# A nanobody against KdpE: charge and packing at the interface

How can a binder grip a surface where acidic side chains, a few arginines and small nonpolar groups lie side by side? Polar groups that give up water need new partners, while the nonpolar patches call for a close fit. That is the problem posed by this site on the transcriptional regulatory protein KdpE. All structures and effects described here are computed predictions about the interface, not measurements.

Target sequence: MGDTAAPFALGDLVIDYAQRRVEIADQPVHLTPIEYEMLRVLSLNGGRPLTHEQLLRRVWRVTHSGDPQVVRTHMRRLRRKLGDDADSPRYIFTEPRVGYRMPEAEVVD

Starting nanobody: DVQLVESGGGLVQPGGSLRLSCAASESISGIKRLAWYRQGPGEQRELVAVIILLDTTRYADSVKGRFTISRDNAKNMVYLLMSNLRPEDTAVYYCNRGDRAPWGQGTQVTVSS

Structure prediction before any mutation:
């Protein structure tokens, strides 16, 4: 499914939603479909935290209670592939007792 | 690693125009984000304009409608065309692919009568 959203950029991270392509410092990052969808959902909601339940619903399409550990496991893999550090994040921030958030794309006002 | 060198700054009167250039040491055709920043005296460096992928551009509100970022992949150049310049545009301008060091020397733009 192509995406008409404008590309996302934040520091070294560029997401081309139309081509489903992700690069860090102009090097392709190979994401599984779940990892890409997780990044896509977070980045399209930049600045807003998403709960584990919201991520399960939007990424895994779970319509009932799912295991939040699935989200944590995939988030760890995604951060590693982005070169992100959970202790000093650049892209994906953990919001304690809430979930995960990406900053807004570089928006110039 | 790609080095980016800024040039084209100078002294210009208010209302004038200036084109800044950013020369890359290697091909920029594979570079997905290129940006201009500026830093005025005693101020933090701020993002002025960005070009993402081939043609998605975004600008600071303070320069929107007056500045145009472009890229020329054939010449390995990034440009910032500045028009209707104002004294508050006075700054050192930097070209960068990321938002962190390393930074080039920059190019000084001074808008003064």
């Amino acid at each position: 499914m192509g995406d008409t959203a404008a590309p996302f950029a934040l520091g070294d991270l560029v997401i081309d939603y139309a081509q489903r392509r992700v690069e860090i410092a102009d090097q392709p990052v190979h994401l599984t479909p779940i990892e890409y969808e997780m990044l896509r959902v977070l980045s399209l909601n930049g600045g807003r935290p998403l709960t584990h339940e919201q991520l399960l619903r939007r990424v895994w399409r779970v319509t009932h209670s799912g295991d939040p550990q699935v989200v944590r496991t995939h988030m760890r893999r995604l951060r590693r592939k982005l070169g992100d550090d959970a202790d000093s994040p650049r892209y994906i921030f953990t919001e304690p007792r809430v979930g995960y958030r990406m900053p807004e794309a570089e928006v110039v006002d | 690693d790609v080095q980016l060198v800024e040039s084209g700054g100078g002294l210009v009167q208010p209302g004038g125009s200036l084109r800044l250039s950013c020369a890359a040491s290697e091909s920029i055709s594979g570079i997905k984000r290129l940006a201009w920043y500026r830093q005025g005296p005693g101020e933090q460096r701020e993002l002025v304009a960005v070009i993402i992928l081939l043609d998605t551009t975004r600008y600071a509100d303070s320069v929107k409608g007056r500045f145009t970022i472009s890229r020329d992949n054939a010449k390995n150049m990034v440009y910032l065309l500045m028009s209707n310049l104002r004294p508050e545009d006075t700054a050192v301008y930097y070209c960068n692919r990321g938002d962190r060091a390393p930074w080039g020397q920059g190019t000084q733009v001074t808008v003064s009568s």

Numbering runs sequentially along each chain, without an antibody scheme. Substitutions are always in the nanobody, and each design is made from and compared with the current lead, initially the starting sequence.

## The rim and the charged contacts

What does Tyr59Val do in CDR2, where the tyrosine has no steady contact with the target?

Result: Predicted affinity is essentially unchanged, and the current lead stays. Valine only grazes the target's Val108, so this position probably contributes little.

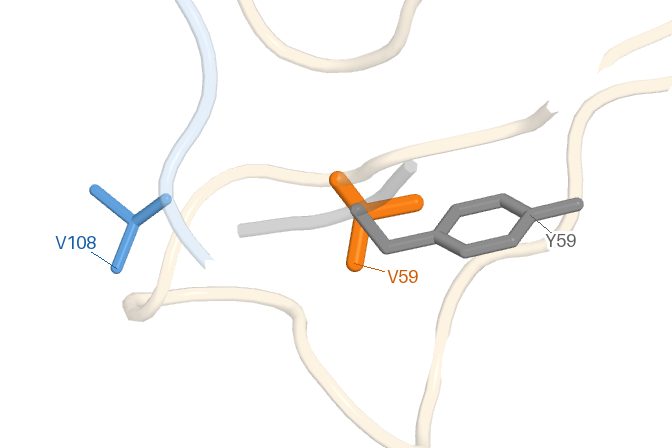
Tyr59Val beside the target's Val108, with the old side chain in gray, the new one in orange and target residues in blue. In every panel, a dashed line is a polar contact in that particular model; the discussion ignores those that don't recur across predictions.

What happens with Arg33Tyr/Gly98Glu? Arg33 in CDR1 forms a salt bridge with the target's Glu106, and Gly98 in CDR3 brushes its Asp12.

Result: The modelled interface deteriorates sharply, and the pair is dropped. No reliable binding orientation emerges. Losing the salt bridge and placing an acid near Asp12 could each be responsible.

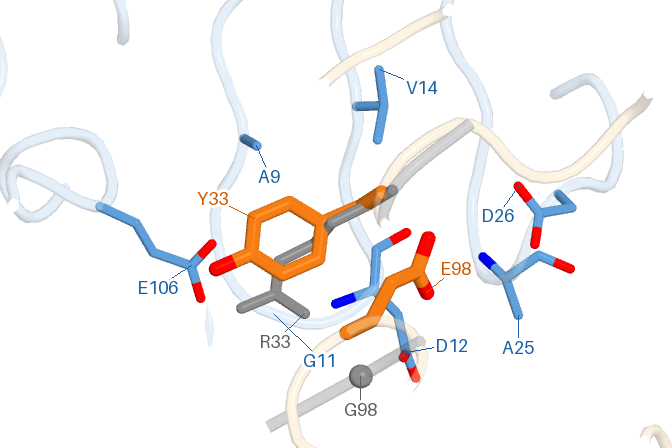
Arg33Tyr/Gly98Glu laid onto the earlier pose, with target residues including Asp12 and Glu106.

How does Gly30Leu fare, at a CDR1 glycine that only skims the target's Asp26?

Result: It is predicted to impair binding and is not kept. Leucine makes no more contact than glycine, while the binder's Arg33 gains a hydrogen bond to the backbone of the target's Gly11. These contacts do not explain the decline.

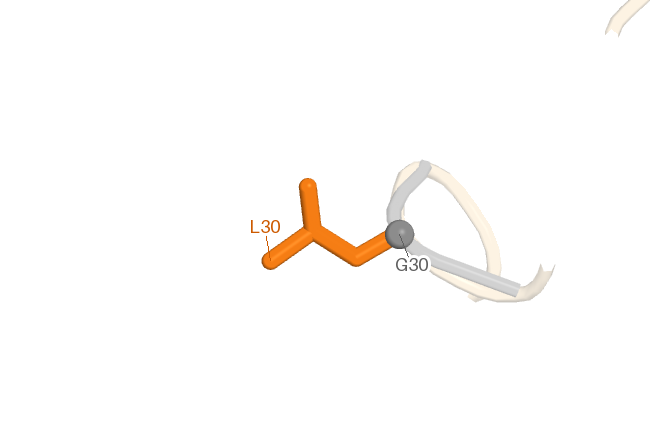
Gly30Leu, with no target residue close enough to be drawn.

What about Arg97Asp/Gly98Arg in CDR3, where Arg97 pairs with the target's Asp26 and Gly98 lightly touches its Asp12?

Result: This design is predicted to bind much worse and is set aside. Its placement on the target is uncertain. Turning a salt bridge into a meeting of two acids is a plausible cause, though this design cannot separate the substitutions.

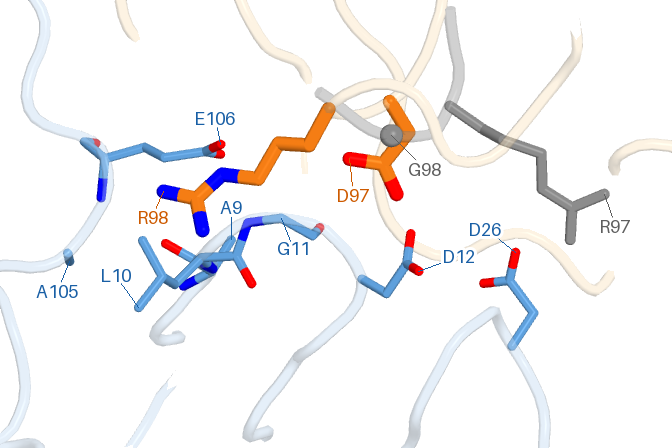
Arg97Asp/Gly98Arg laid onto the earlier pose, with target residues including Asp12 and Asp26.

And Gly98Arg alone, replacing that same light contact with the target's Asp12?

Result: Predicted binding holds about level, so the current lead stands. Arg98 forms a salt bridge with Asp12, packs against the target's Ala25 and hydrogen-bonds to its backbone. However, the binder's Asp99 loses its contacts with the target's Gly11 and Arg90, and Arg100 stops resting against Arg90, so gains and losses may cancel. Since Arg98 is tolerated, Arg97Asp is the likely cause of the previous decline.

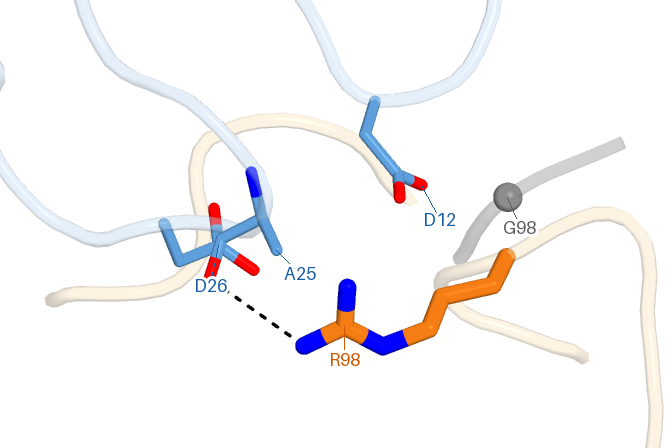
Gly98Arg with the target's Asp12, Ala25 and Asp26.

What does Gly30Asp do at the glycine on the fringe of the target's Asp26?

Result: The modelled interface is about the same, and the substitution is not adopted. Aspartate also makes only glancing contact. With neither aspartate nor leucine engaging the target, position 30 seems to offer little.

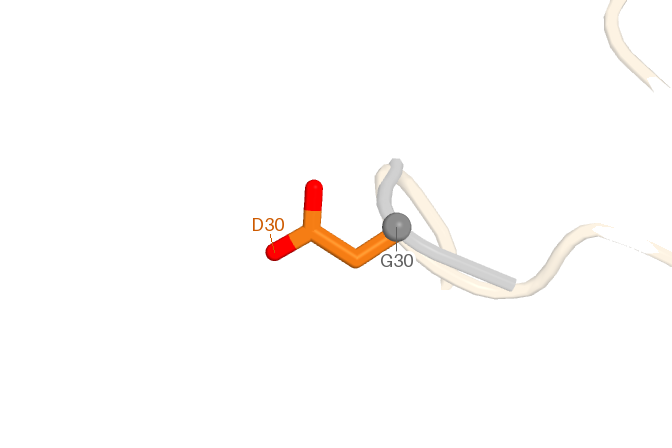
Gly30Asp, with no target residue within drawing range.

## CDR2 and the nonpolar patch

What follows from Ile52Pro/Leu53Asp? Ile52 lies against the target's Pro7 and Ala9, and Leu53 against its Pro7 and Asp16.

Result: Predicted affinity decreases steeply, and the current lead is retained. The complex cannot be modelled with confidence. Proline may distort the loop, and aspartate would replace nonpolar packing with a negative charge near Asp16; either could matter.

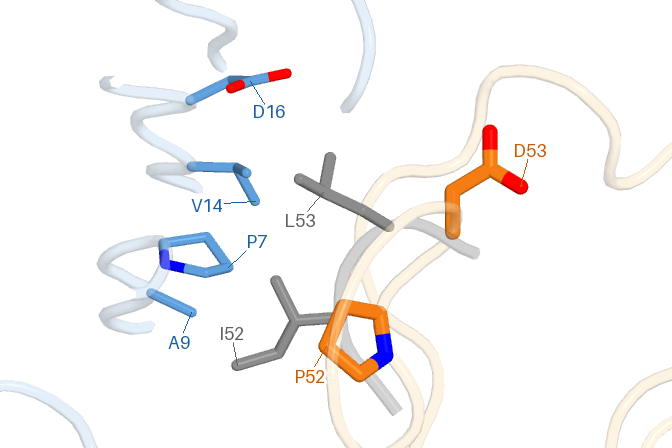
Ile52Pro/Leu53Asp laid onto the earlier pose, with the target's Pro7, Ala9, Val14 and Asp16.

How does Ile52Val/Arg58Asn compare? Ile52 covers the target's Pro7 and Ala9, while Arg58 has only faint contacts with its Ala6, Pro7 and Ala105 through Val107.

Result: The modelled interface improves, and this design becomes the current lead. Val52 keeps both contacts and adds the target's Val107. Asn58 hydrogen-bonds to the backbone of Glu106 and packs against Glu106 and Val107. Elsewhere, the binder's Val50 meets Glu106, and Arg33 settles against the target's Gly11, hydrogen-bonding to its backbone. Shorter side chains may allow a closer fit, but this design cannot apportion the credit.

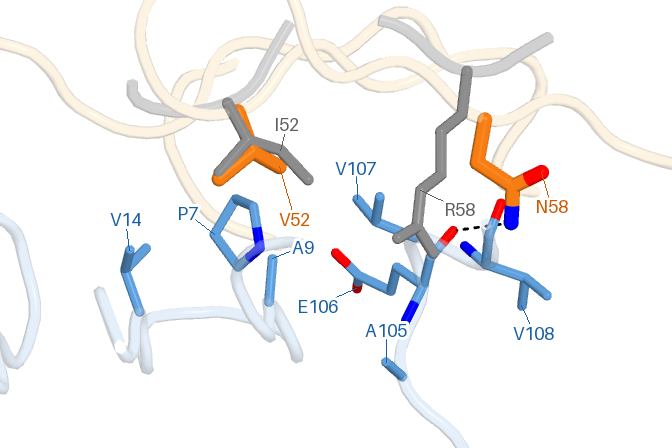
Ile52Val/Arg58Asn with target residues including Pro7, Ala9, Glu106 and Val107.

What is the effect of Thr56Tyr, where threonine now sits against the target's Pro7 and Val107?

Result: It is predicted to improve binding and is carried forward in the new lead. Tyrosine covers Ala6 and Pro7 instead, and the binder's Arg97 adds packing to its salt bridge with the target's Asp26. Aromatic rings often pack well against proline, which may explain the gain.

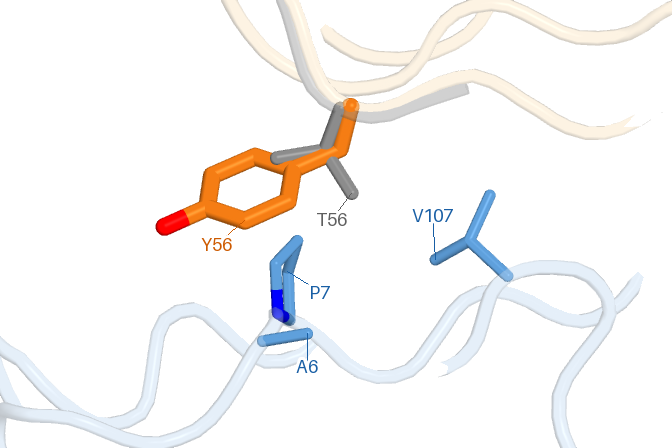
Thr56Tyr with the target's Ala6, Pro7 and Val107.

## Contacts across the binding loops

What does Ile31Pro do in CDR1, where isoleucine leans on the target's Asp26?

Result: Predicted affinity decreases greatly, so isoleucine stays. Proline hardly reaches Asp26, and the binder's Asp99 loses its packing against the target's Gly11. Besides covering less surface, proline restricts the backbone and may unsettle the loop.

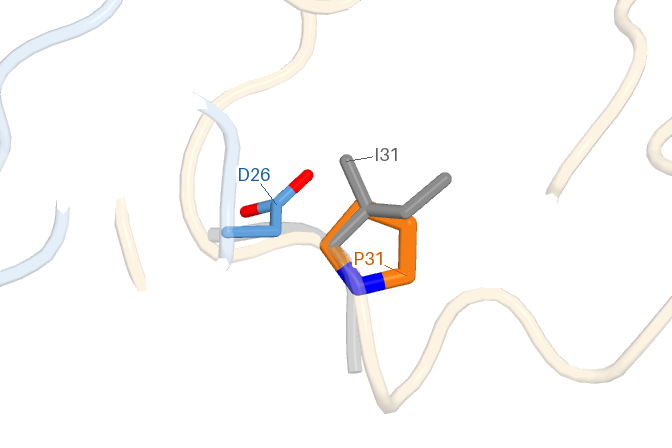
Ile31Pro beside the target's Asp26.

What if Asn58Arg restores the original residue, where asparagine bonds to the backbone of the target's Glu106 and touches its Val107?

Result: The design is predicted to bind worse, and Asn58 is kept. Arginine merely brushes both residues. The binder's Arg33, Val52 and Arg97 lose packing against the target's Gly11, Val107 and Asp26, respectively, and its Asp99 comes near the like-charged Glu106. This reversal shows that Asn58 contributes in the model, probably through its compact shape and backbone hydrogen bond.

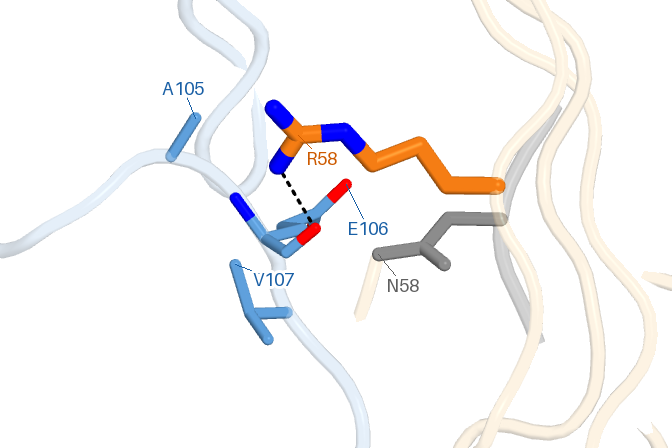
Asn58Arg with the target's Ala105, Glu106 and Val107.

How does Leu53Val/Arg97Glu fare? Leu53 rests on the target's Pro7, and Arg97 both packs and pairs with its Asp26.

Result: The pair is predicted to impair binding severely and is discarded. No dependable pose is found. As with Arg97Asp, an acid facing Asp26 is a likely problem, although the shorter valine may contribute.

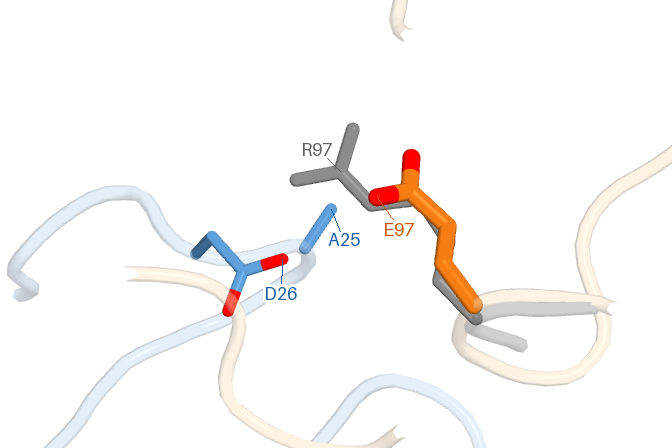
Arg97Glu laid onto the earlier pose, with the target's Ala25 and Asp26.

What comes of Ile31Lys/Val52Met, given that Ile31 contacts the target's Asp26 and Val52 fits against its Pro7, Ala9 and Val107?

Result: The modelled interface deteriorates greatly, leaving the current lead in place. The nanobody has no well-defined position. Methionine may crowd the patch, or lysine may fail to replace isoleucine's packing despite its complementary charge.

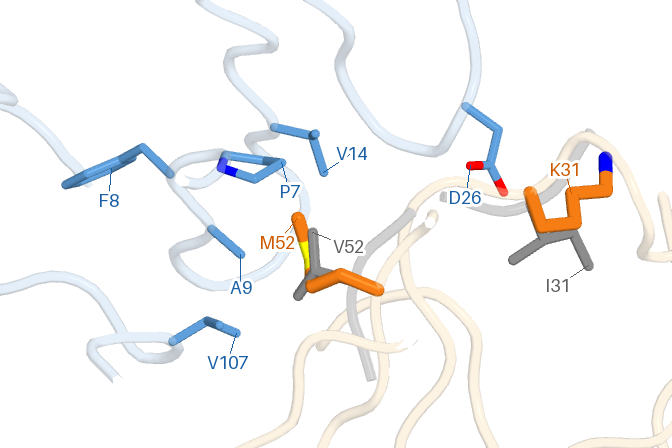
Ile31Lys/Val52Met with target residues including Pro7, Ala9, Asp26 and Val107.

What about Lys32Arg/Tyr56Arg? Lys32 packs against the target's Val14 and Glu23, pairs with Glu23, makes a backbone hydrogen bond to Asp26 and lies near Arg21. Tyr56 covers the target's Ala6 and Pro7.

Result: This design is predicted to bind far worse and is not taken further. Arg32 forms salt bridges with Asp16 and Glu23 but loses the Asp26 bond. Arg56 pairs with the target's Asp109 and touches Ala6 and Val107, leaving Pro7. The binder's Asp99 gains a backbone hydrogen bond to the target's Asp12, while Ile31 comes off Asp26 and Val52 off Pro7 and Ala9. The extra salt bridges apparently cannot repay the lost fit, though neither substitution can be singled out.

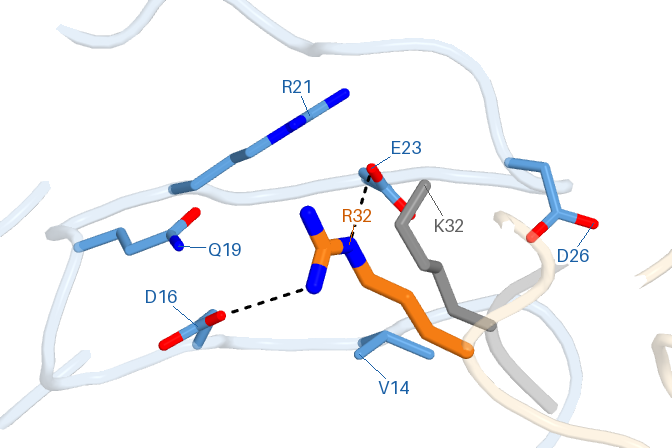
Lys32Arg with target residues including Val14, Asp16, Arg21, Glu23 and Asp26.

What does Arg33Gln/Val52Leu do? Arg33 links the target's Gly11 backbone and Glu106, while Val52 contacts its Pro7, Ala9 and Val107.

Result: Predicted affinity decreases markedly, and both substitutions are left behind. The prediction yields no convincing arrangement. Glutamine cannot keep the salt bridge, and leucine may fit the patch poorly; their effects are not separated.

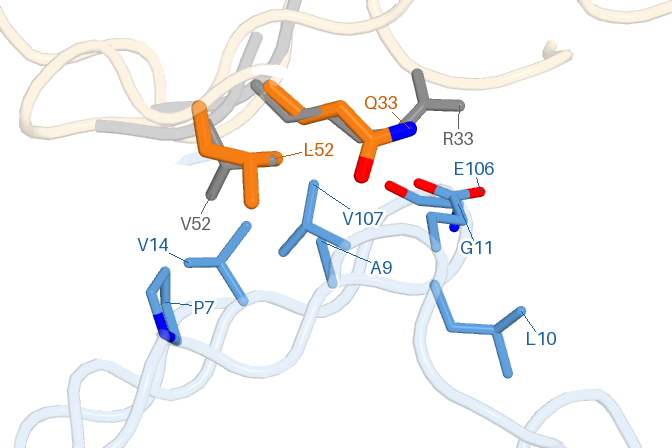
Arg33Gln/Val52Leu laid onto the earlier pose, with target residues including Pro7, Gly11, Glu106 and Val107.

## CDR3 beside the target's Arg90

How does Arg100Asn compare, where arginine lies against the like-charged Arg90 of the target?

Result: Predicted binding barely changes, and Arg100 remains. Asparagine only skims the target's Asp12 and Arg90. Relief of repulsion may offset the lost packing.

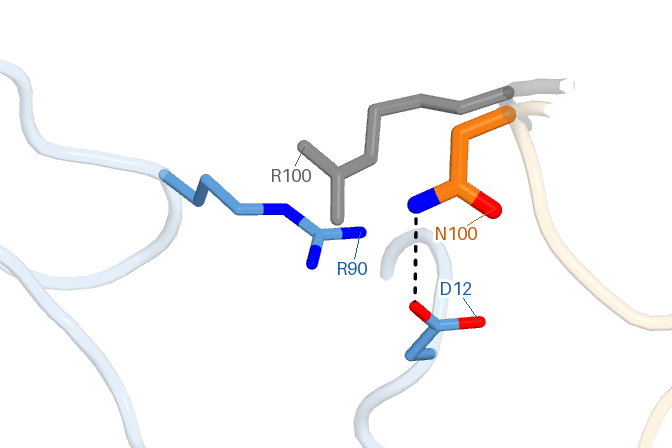
Arg100Asn with the target's Asp12 and Arg90.

## The interface as a whole

The best design overall carries Ile52Val/Thr56Tyr/Arg58Asn. It is predicted to bind far better than the starting nanobody, with moderate confidence in the modelled interface.

Final sequence: DVQLVESGGGLVQPGGSLRLSCAASESISGIKRLAWYRQGPGEQRELVAVIVLLDYTNYADSVKGRFTISRDNAKNMVYLLMSNLRPEDTAVYYCNRGDRAPWGQGTQVTVSS

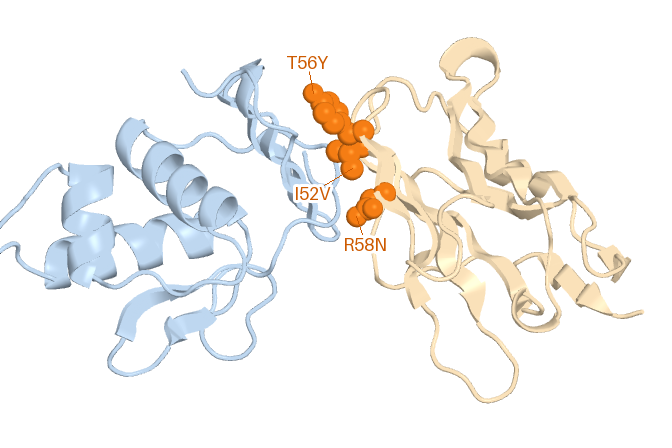
The final complex, with the target in pale blue, the nanobody in pale orange and the side chains that differ from the start as orange spheres.

The predictions favor close nonpolar packing from CDR2: a branched residue such as Val52 against the target's Pro7, Ala9 and Val107, Leu53 beside Pro7, and an aromatic Tyr56 over Ala6 and Pro7. At binder position 58, they favor a short amide that bonds to the target's Glu106 backbone.

They also favor keeping the binder's Lys32, Arg33 and Arg97 opposite the target's Glu23, Glu106 and Asp26, respectively, with Ile31 packed against Asp26. Evidence for these three positive charges comes from paired substitutions and is less direct. The changes tried at binder positions 30, 59, 98 and 100 bring no predicted gain.

The predictions argue against proline at 31, acids at 97 and, less certainly, proline, methionine or leucine at 52. They give no support to adding salt bridges at the expense of existing packing.